# Antibody Fv substitutions against an actinomycete acyl carrier protein

The target is an acyl carrier protein from Actinomycetes.

Target sequence: MTPQKARELAALSLEMVAPNIDTARVGWDADLREDLGLDSLDFLSFVEGLSDESGLRIEEDDYPELFTLNGCVAYLTRQA

Starting Fv, with heavy (HC) and light (LC) chains each numbered sequentially: VH: QVQLQESGPGLVAPSQSLSITCTVSGFSLTDYGVNWVRQPPGKGLEWLGMILAGGNTRYNSALKSRLSISKDNSKSQVFLKMNSLHTDDTARYYCARGLNSALAYWGQGTTLTVSS VL: DIVLTQSPASLSASVGETVTITCRASGNIIKFLAWYQQKQGKSPQLLVYSASNLADGVPSRFSGSGSGTQYSLKINSLQPEDFGSYYCQHYWDSPRTFGGGTKLEIK

Backbone model:
């Protein structure tokens, strides 16, 4: 998908899990867990939302690439 | 440029309290968390805890009853406090910031000696 | 808490040799693992994140691998500047923990 669509999708998935985070103001290299405070369950729900909205199956081996919104964009952009 | 610098008392007596300040530049504490790590002389690294961008904290399980991490976003300062010091709390204390979840940016550390 | 067990605790090797340091986790950390190098008297420096990704500026003779509970750092063609201590660290769940370290001495 395009980088723009990937950014919209990542921001939407984060907002669904953590609605009090303003994605217009958050650092896109900030760590979803370490900096923004998603616990393990929040992170798994975020990945589930990302998977549902993208139609991609996201495997556990891919999770380390999904710690930042920019990491998610790079991941989604490279999918065929 | 991302920079972190620790400052502390250097020498403290047992049973007293430690207070170390991490002063940061090149990023906002409202956007990034800060971690604390210590290293006793000749020994390995021990993660102490962190404060998140939003202000919530996480602590080393063995030390959490004695640790408190706080910050002042407007002063770009993070504070580590530890109560009831023992001689085995003697260590170099670091603050560090993550990149891709790993600790990419470290301060130079400050040495604390706990001795009567 | 997830415990990381590094081996060996110390290692001597000659310039030009290839060395491997291992890190075993007490639970699955799903490649949420970093490696750090620390030279004597200096702050730790990030070498590898996400088990296998080299940090910026790290020479390609370093490589990380592993998954689940078993991880390794490999240093090909050892150089004099590579001596020091090496630490693994996981960051899957709280608390974050470090391995006990490996001291690499150059013969």
């Amino acid at each position: 998908m395009t980088p723009q669509k990937a950014r919209e999708l990542a921001a939407l998935s984060l907002e669904m899990v953590a609605p009090n985070i303003d994605t217009a103001r958050v650092g896109w290299d900030a760590d979803l867990r370490e900096d923004l405070g998603l616990d393990s369950l929040d992170f798994l729900s975020f990945v589930e939302g990302l998977s549902d909205e993208s139609g991609l199956r996201i495997e556990e081996d891919d999770y380390p690439e999904l710690f930042t919104l920019n990491g998610c964009v790079a991941y989604l952009t490279r999918q065929a | 440029q991302v920079q972190l610098q620790e400052s502390g008392p250097g020498l403290v007596a047992p049973s007293q309290s430690l207070s170390i300040t991490c002063t940061v530049s090149g990023f906002s504490l409202t956007d990034y968390g800060v971690n604390w790590v210590r290293q006793p002389p000749g020994k390995g690294l021990e993660w102490l805890g962190m404060i998140l961008a939003g202000g919530n904290t996480r602590y080393n399980s063995a030390l959490k009853s004695r640790l408190s991490i706080s910050k002042d976003n407007s002063k770009s300062q993070v504070f580590l406090k530890m109560n009831s010091l023992h001689t085995d709390d003697t260590a170099r204390y670091y603050c560090a910031r993550g990149l891709n979840s790993a600790l990419a940016y470290w301060g130079q550390g400050t040495t604390l000696t706990v001795s009567s | 808490d997830i415990v990381l067990t590094q081996s060996p605790a110390s290692l001597s090797a000659s310039v030009g040799e290839t060395v491997t340091i291992t890190c075993r986790a007490s639970g699955n950390i799903i490649k949420f693992l970093a490696w750090y190098q620390q030279k004597q008297g200096k702050s730790p420096q990030l070498l590898v994140y996400s088990a296998s990704n080299l940090a910026d500026g790290v020479p390609s003779r370093f490589s990380g691998s592993g998954s689940g509970t078993q991880y390794s750092l490999k240093i090909n063609s050892l150089q004099p500047e590579d001596f020091g201590s090496y630490y693994c660290q996981h960051y899957w769940d709280s608390p974050r923990t470090f391995g006990g370290g490996t001291k690499l001495e150059i013969k």

All structures and binding changes described here are computed predictions, not laboratory measurements.

## HC Asp31Asn and HC Leu52Phe

Judged against the starting Fv, this pair confers improved predicted binding and becomes the reference, the best design so far. In CDR-H2, Leu52 packs against target Gly37, whereas the broader Phe ring also covers Glu34 and Asp35. In CDR-H1, both Asp31 and Asn31 only graze target Gly27, Ala30 and Asp35, but Asn removes a negative charge near an acidic surface. Either change could account for the gain.

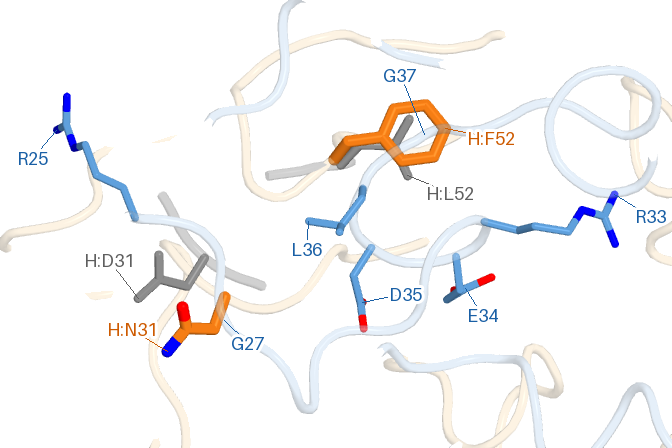
HC Leu52Phe and HC Asp31Asn near target Gly27, Glu34, Asp35 and Gly37, with old side chains in gray, new ones in orange and target residues in blue. Here and below, any dashes link polar atoms that lie close in one sampled model; the text counts only contacts that most of the models share.

## HC Ser101Arg and LC Lys31Arg

This double mutant looks like a large step backward in the model, and the reference stands. In the reference, HC Ser101 (CDR-H3) hydrogen-bonds to target Asp31 through both backbone and side chain and packs against Phe67. LC Lys31 (CDR-L1) forms a salt bridge with target Asp61. The mutant has no reliably placed complex, so its contacts are unknown. Arg may be too large for the Ser site, but the two effects cannot be separated.

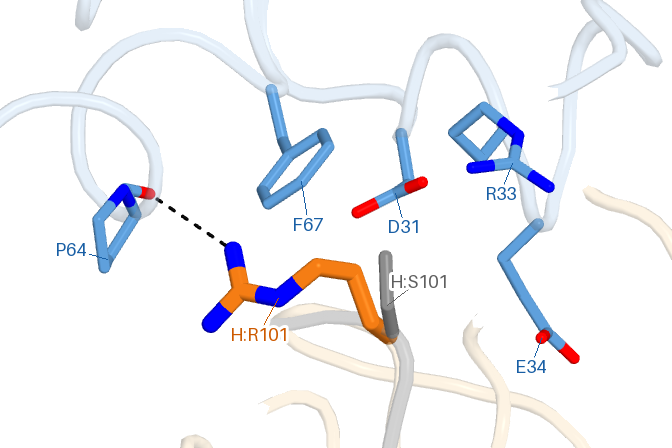
HC Ser101Arg with target Asp31, Arg33, Glu34, Pro64 and Phe67.

## LC Arg96Tyr

The predicted effect of LC Arg96Tyr is a severe impairment, and it is not retained. Arg96, in CDR-L3, forms a salt bridge with target Glu34. With Tyr, the model finds no dependable binding arrangement. A neutral ring cannot replace the charge pairing, which suggests that this salt bridge anchors the interface.

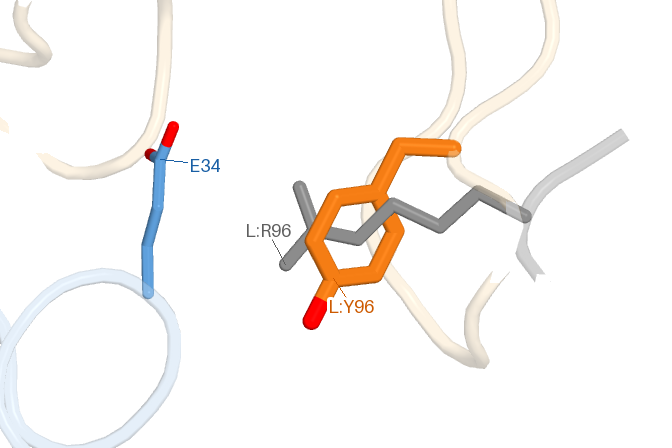
LC Arg96Tyr with target Glu34.

## HC Tyr32His

The HC Tyr32His variant is expected to be better able to bind the target and becomes the reference. Tyr32, in CDR-H1, packs against target Asp35. His keeps that packing and adds a hydrogen bond to the same residue. The smaller ring probably places a nitrogen donor where the carboxylate can use it.

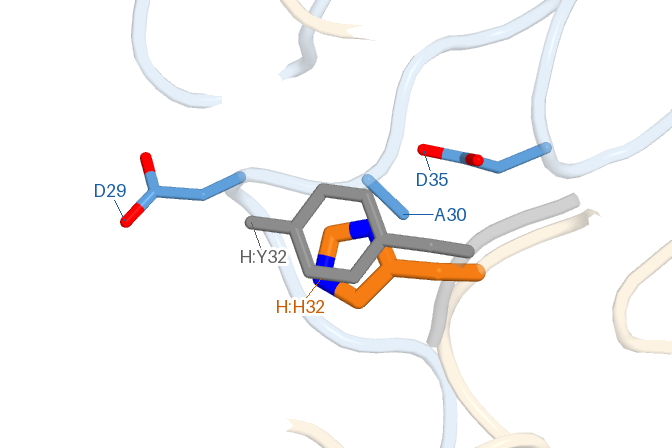
HC Tyr32His with target Asp29, Ala30 and Asp35.

## HC Phe52Trp

Relative to the reference, HC Phe52Trp confers diminished predicted binding, so Phe stays. Trp still packs against target Asp35 and Gly37, but trades the packing on Glu34 for hydrogen bonds to the backbone of Arg33 and Glu34. The larger indole may fit this surface less well, with the new bonds failing to compensate.

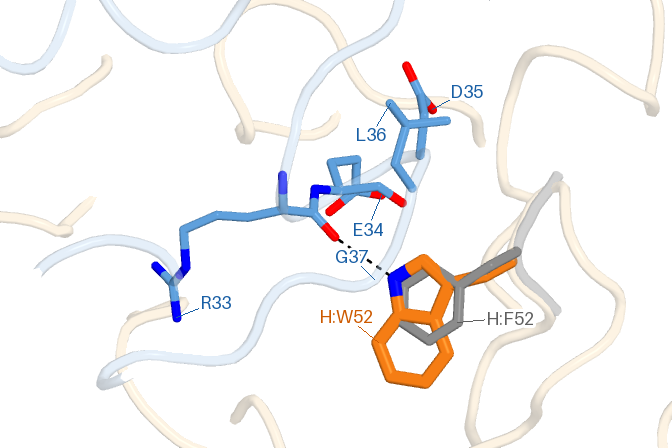
HC Phe52Trp with target Arg33, Glu34, Asp35, Leu36 and Gly37.

## HC Ser101Asn

The HC Ser101Asn mutant looks like a step backward in the prediction and is set aside. Like Ser, Asn hydrogen-bonds to target Asp31 through backbone and side chain and packs against Phe67. The contacts therefore do not explain the loss, although a preference for a small residue would fit both this result and the Arg-containing design.

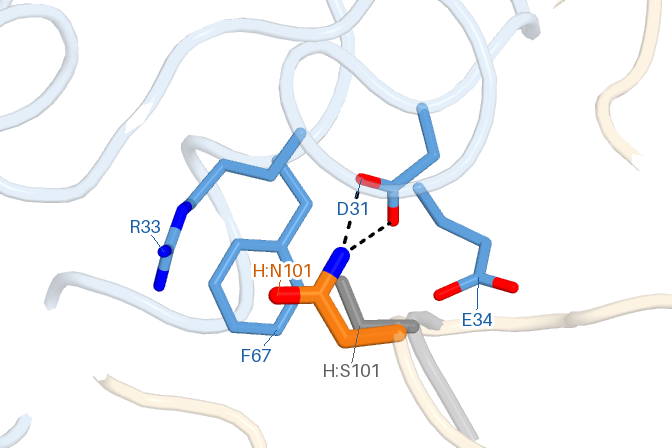
HC Ser101Asn with target Asp31, Arg33, Glu34 and Phe67.

## HC Asn100Gly

For HC Asn100Gly, the model indicates a probable impairment, and Asn is kept. Either residue at this CDR-H3 position makes only marginal contact with target Asp31 and Phe67. With Gly, however, neighboring HC Ser101 no longer packs against Phe67. Glycine's added flexibility may loosen the loop that positions Ser101.

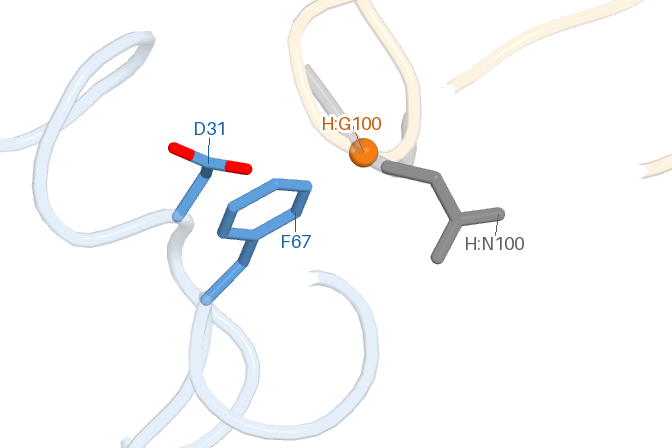
HC Asn100Gly with target Asp31 and Phe67.

## HC Asn35Lys

HC Asn35Lys is predicted to leave the Fv better able to bind and is adopted into the reference. Asn35, in CDR-H1, hydrogen-bonds to target Glu34. Lys instead bonds to the Glu34 backbone and forms a salt bridge with target Asp35. Elsewhere, LC Trp92 loses its packing on target Arg33, and LC Arg96 comes close to that like-charged residue. The new charge pair on this acidic helical segment appears to outweigh both costs.

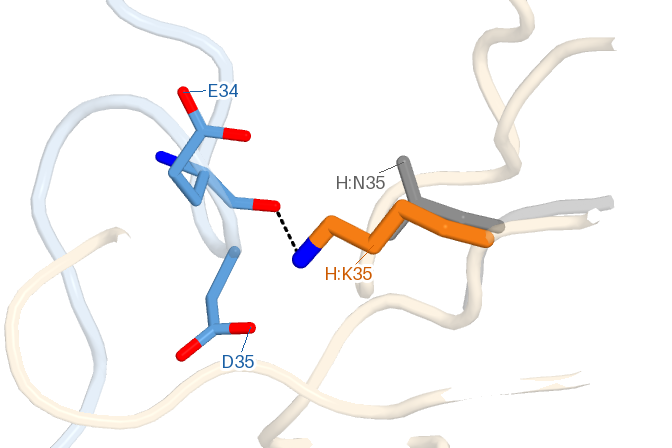
HC Asn35Lys with target Glu34 and Asp35.

## LC Arg96Asp

Compared with the reference, LC Arg96Asp confers greatly diminished predicted binding and is dropped. It relieves the like-charge approach to target Arg33, but replaces the salt bridge to Glu34 with a pairing of two negative charges. HC Lys35 switches to a salt bridge with Glu34, giving up its bonds to the Glu34 backbone and Asp35, and HC Met50 stops packing on Glu34. Together with the Tyr result, this points to a need for positive charge at LC position 96.

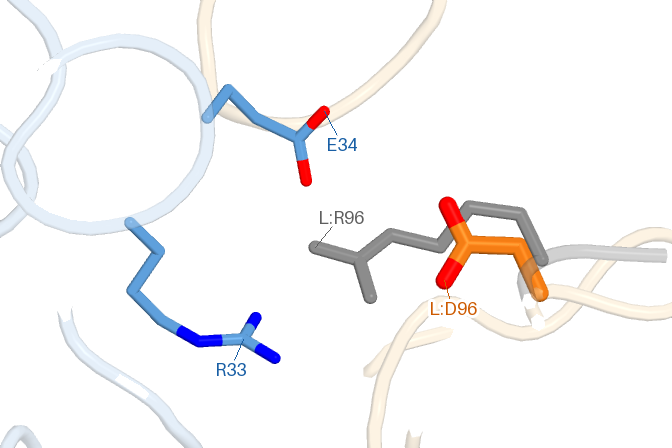
LC Arg96Asp with target Arg33 and Glu34.

## LC Asn53Tyr

In the model, the LC Asn53Tyr mutant looks about equivalent to the reference, which is unchanged. Asn53, in CDR-L2, has no consistent target contact, while Tyr reaches target Pro64 and packs against it. Aromatic rings often pair well with proline, but this contact may be too peripheral to matter.

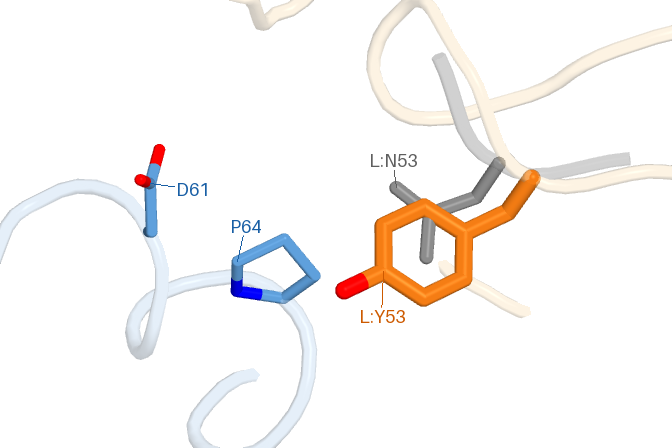
LC Asn53Tyr with target Asp61 and Pro64.

## HC Lys35Tyr

The computed effect of HC Lys35Tyr is a large impairment, so Lys remains. Tyr hydrogen-bonds to and packs against target Glu34, but loses the bond to its backbone and the salt bridge to Asp35. HC Asn31 also loses the hydrogen bond it makes to the target Gly27 backbone in the reference. Lost charge is a likely cause, and the bulky ring may additionally displace CDR-H1.

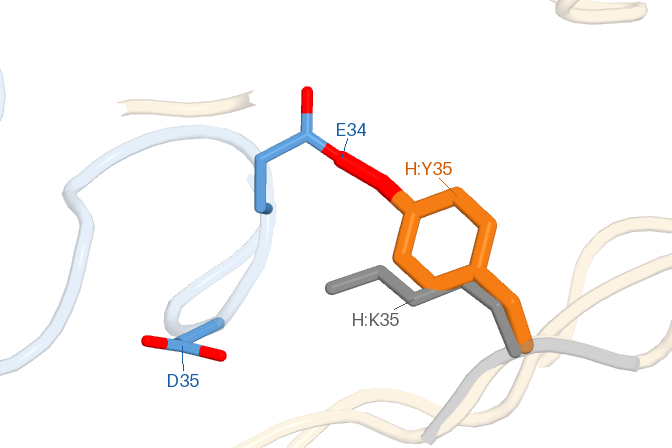
HC Lys35Tyr with target Glu34 and Asp35.

## HC Gly33Leu and LC Asn53Thr

This variant is expected to be far less able to bind the target, and neither substitution is carried forward. HC Gly33, in CDR-H1, hydrogen-bonds through its backbone to target Asp35, whereas LC Asn53 has no stable contact. The mutant complex cannot be placed with confidence. Crowding by Leu is the more plausible cause, although this design does not isolate it.

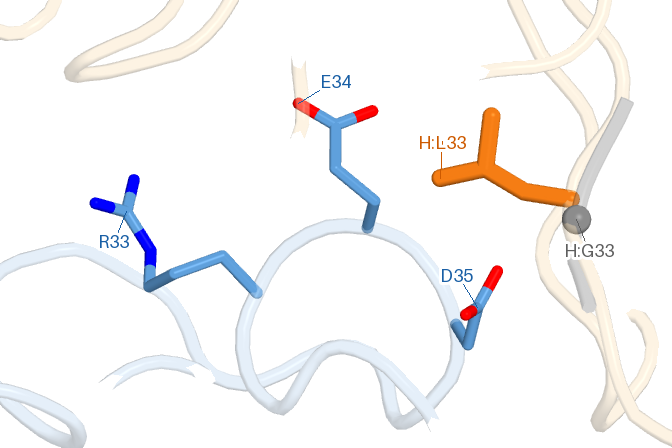
HC Gly33Leu with target Arg33, Glu34 and Asp35.

## HC Gly33Asn

Judged against the reference, HC Gly33Asn alone confers sharply diminished predicted binding, and Gly is retained. Again, no reliable complex emerges. Since both the polar Asn and the Leu-containing design fare badly, size is a likelier problem than polarity. The backbone here may need to approach target Asp35 too closely to leave room for such side chains.

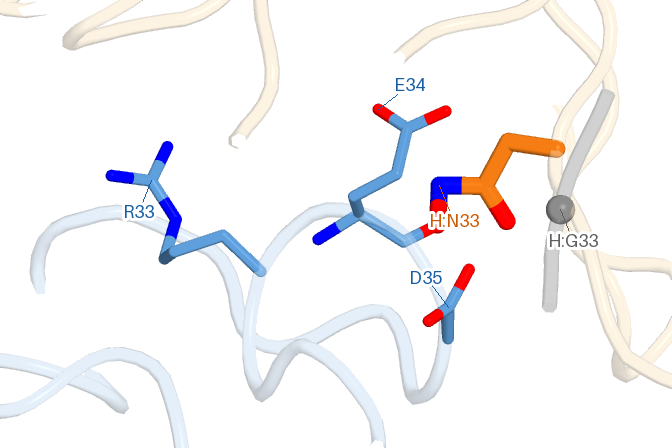
HC Gly33Asn with target Arg33, Glu34 and Asp35.

## HC Asn31Gln and LC Ile30Trp

The double mutant looks like a setback for predicted binding and does not replace the reference. HC Gln31 preserves the hydrogen bond from Asn31 to the target Gly27 backbone. In CDR-L1, Ile30 packs against target Glu60 and Tyr63, whereas Trp keeps only Glu60. The lost Tyr63 contact may explain the decline, but a cost from the longer Gln cannot be excluded.

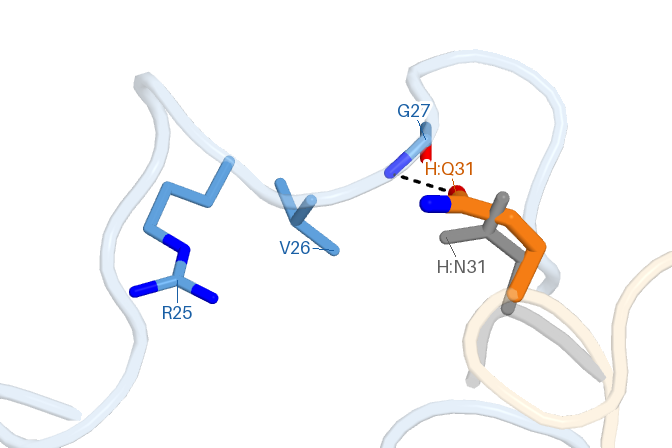
HC Asn31Gln with target Arg25, Val26 and Gly27.

## LC Trp92Phe

For LC Trp92Phe, the prediction is essentially no change, and Trp stays. In CDR-L3, Phe keeps the backbone hydrogen bonds to target Arg33 and Ser40 and the packing on Ser40, but no longer reaches Leu44. LC Asp93 loses its hydrogen bond to Ser40, while HC Lys35 gains a salt bridge to Glu34. These changes may offset one another, or the preserved backbone bonds may matter more than ring size.

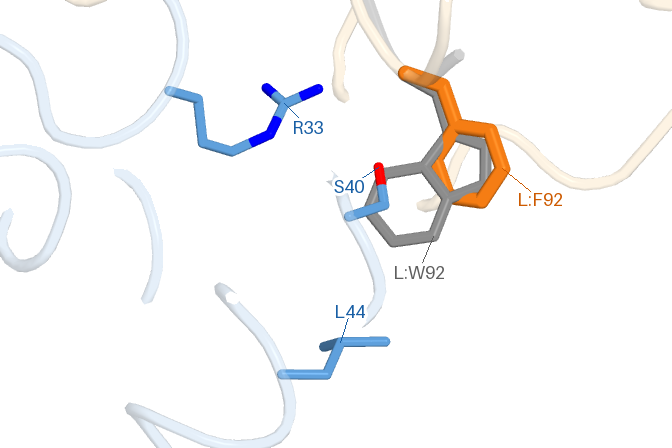
LC Trp92Phe with target Arg33, Ser40 and Leu44.

## HC Ala53Ser and LC Lys31Tyr

Together, these substitutions are predicted to leave the Fv less able to bind, and neither is kept. In CDR-H2, Ser53 retains the backbone-to-backbone hydrogen bond of Ala53 with target Asp35 and adds a side-chain bond to that backbone. LC Tyr31 replaces the salt bridge to target Asp61 with a hydrogen bond and packing. LC Trp92 gains packing on target Phe43, but HC Asn31 loses its bond to Gly27 and HC Lys35 its salt bridge to Asp35. The lost charge pairs probably outweigh the gains, though neither substitution can be singled out.

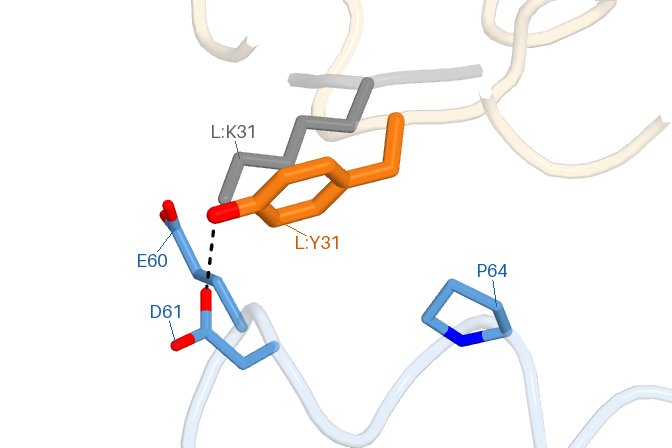
LC Lys31Tyr with target Glu60, Asp61 and Pro64.

## Best design

The best design carries HC Asp31Asn, Tyr32His, Asn35Lys and Leu52Phe, with the LC unchanged. Its interface is modelled with confidence, and its predicted binding is far better than that of the starting Fv.

Final sequence: VH: QVQLQESGPGLVAPSQSLSITCTVSGFSLTNHGVKWVRQPPGKGLEWLGMIFAGGNTRYNSALKSRLSISKDNSKSQVFLKMNSLHTDDTARYYCARGLNSALAYWGQGTTLTVSS VL: DIVLTQSPASLSASVGETVTITCRASGNIIKFLAWYQQKQGKSPQLLVYSASNLADGVPSRFSGSGSGTQYSLKINSLQPEDFGSYYCQHYWDSPRTFGGGTKLEIK

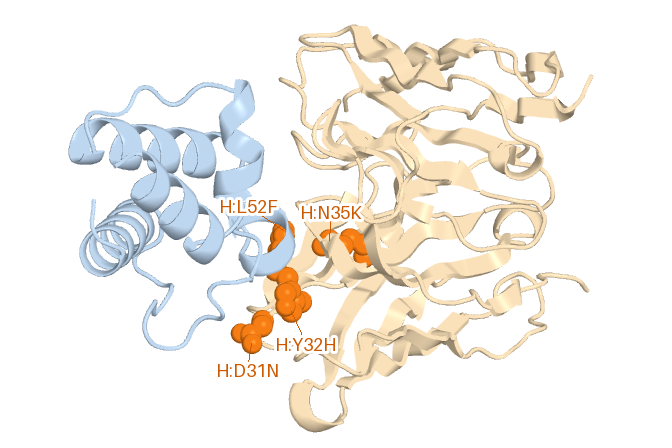
The final complex, with the target in pale blue, the binder in pale orange and side chains that differ from the start as orange spheres.

## What the predictions favor

The predictions center on target Glu34 and Asp35 and favor a positive partner for each: LC Arg96 for Glu34 and HC Lys35 for Asp35. Around them, they favor His at HC 32 as a hydrogen-bond donor, Gly at HC 33 for close backbone approach, and Phe at HC 52 to cover Glu34, Asp35 and Gly37. Neutral HC Asn31 bonds to the target Gly27 backbone, although its benefit is not separated from that of Phe52.

At target Asp31 and Phe67, the model prefers the small, polar HC Ser101, with Asn100 beside it. LC Ile30 against target Glu60 and Tyr63, and LC Lys31 against Asp61, also appear worth keeping, but were changed only in pairs. LC 92 accepts Trp or Phe, and LC 53 accepts Asn or Tyr.

The predictions argue most strongly against losing the positive charge at LC 96, placing Tyr at HC 35 or adding a side chain as large as Asn at HC 33. They also disfavor Trp at HC 52, Gly at HC 100 and larger residues at HC 101. Extra contacts alone are a poor guide, and are best sought where they leave the salt bridges and close backbone approaches intact.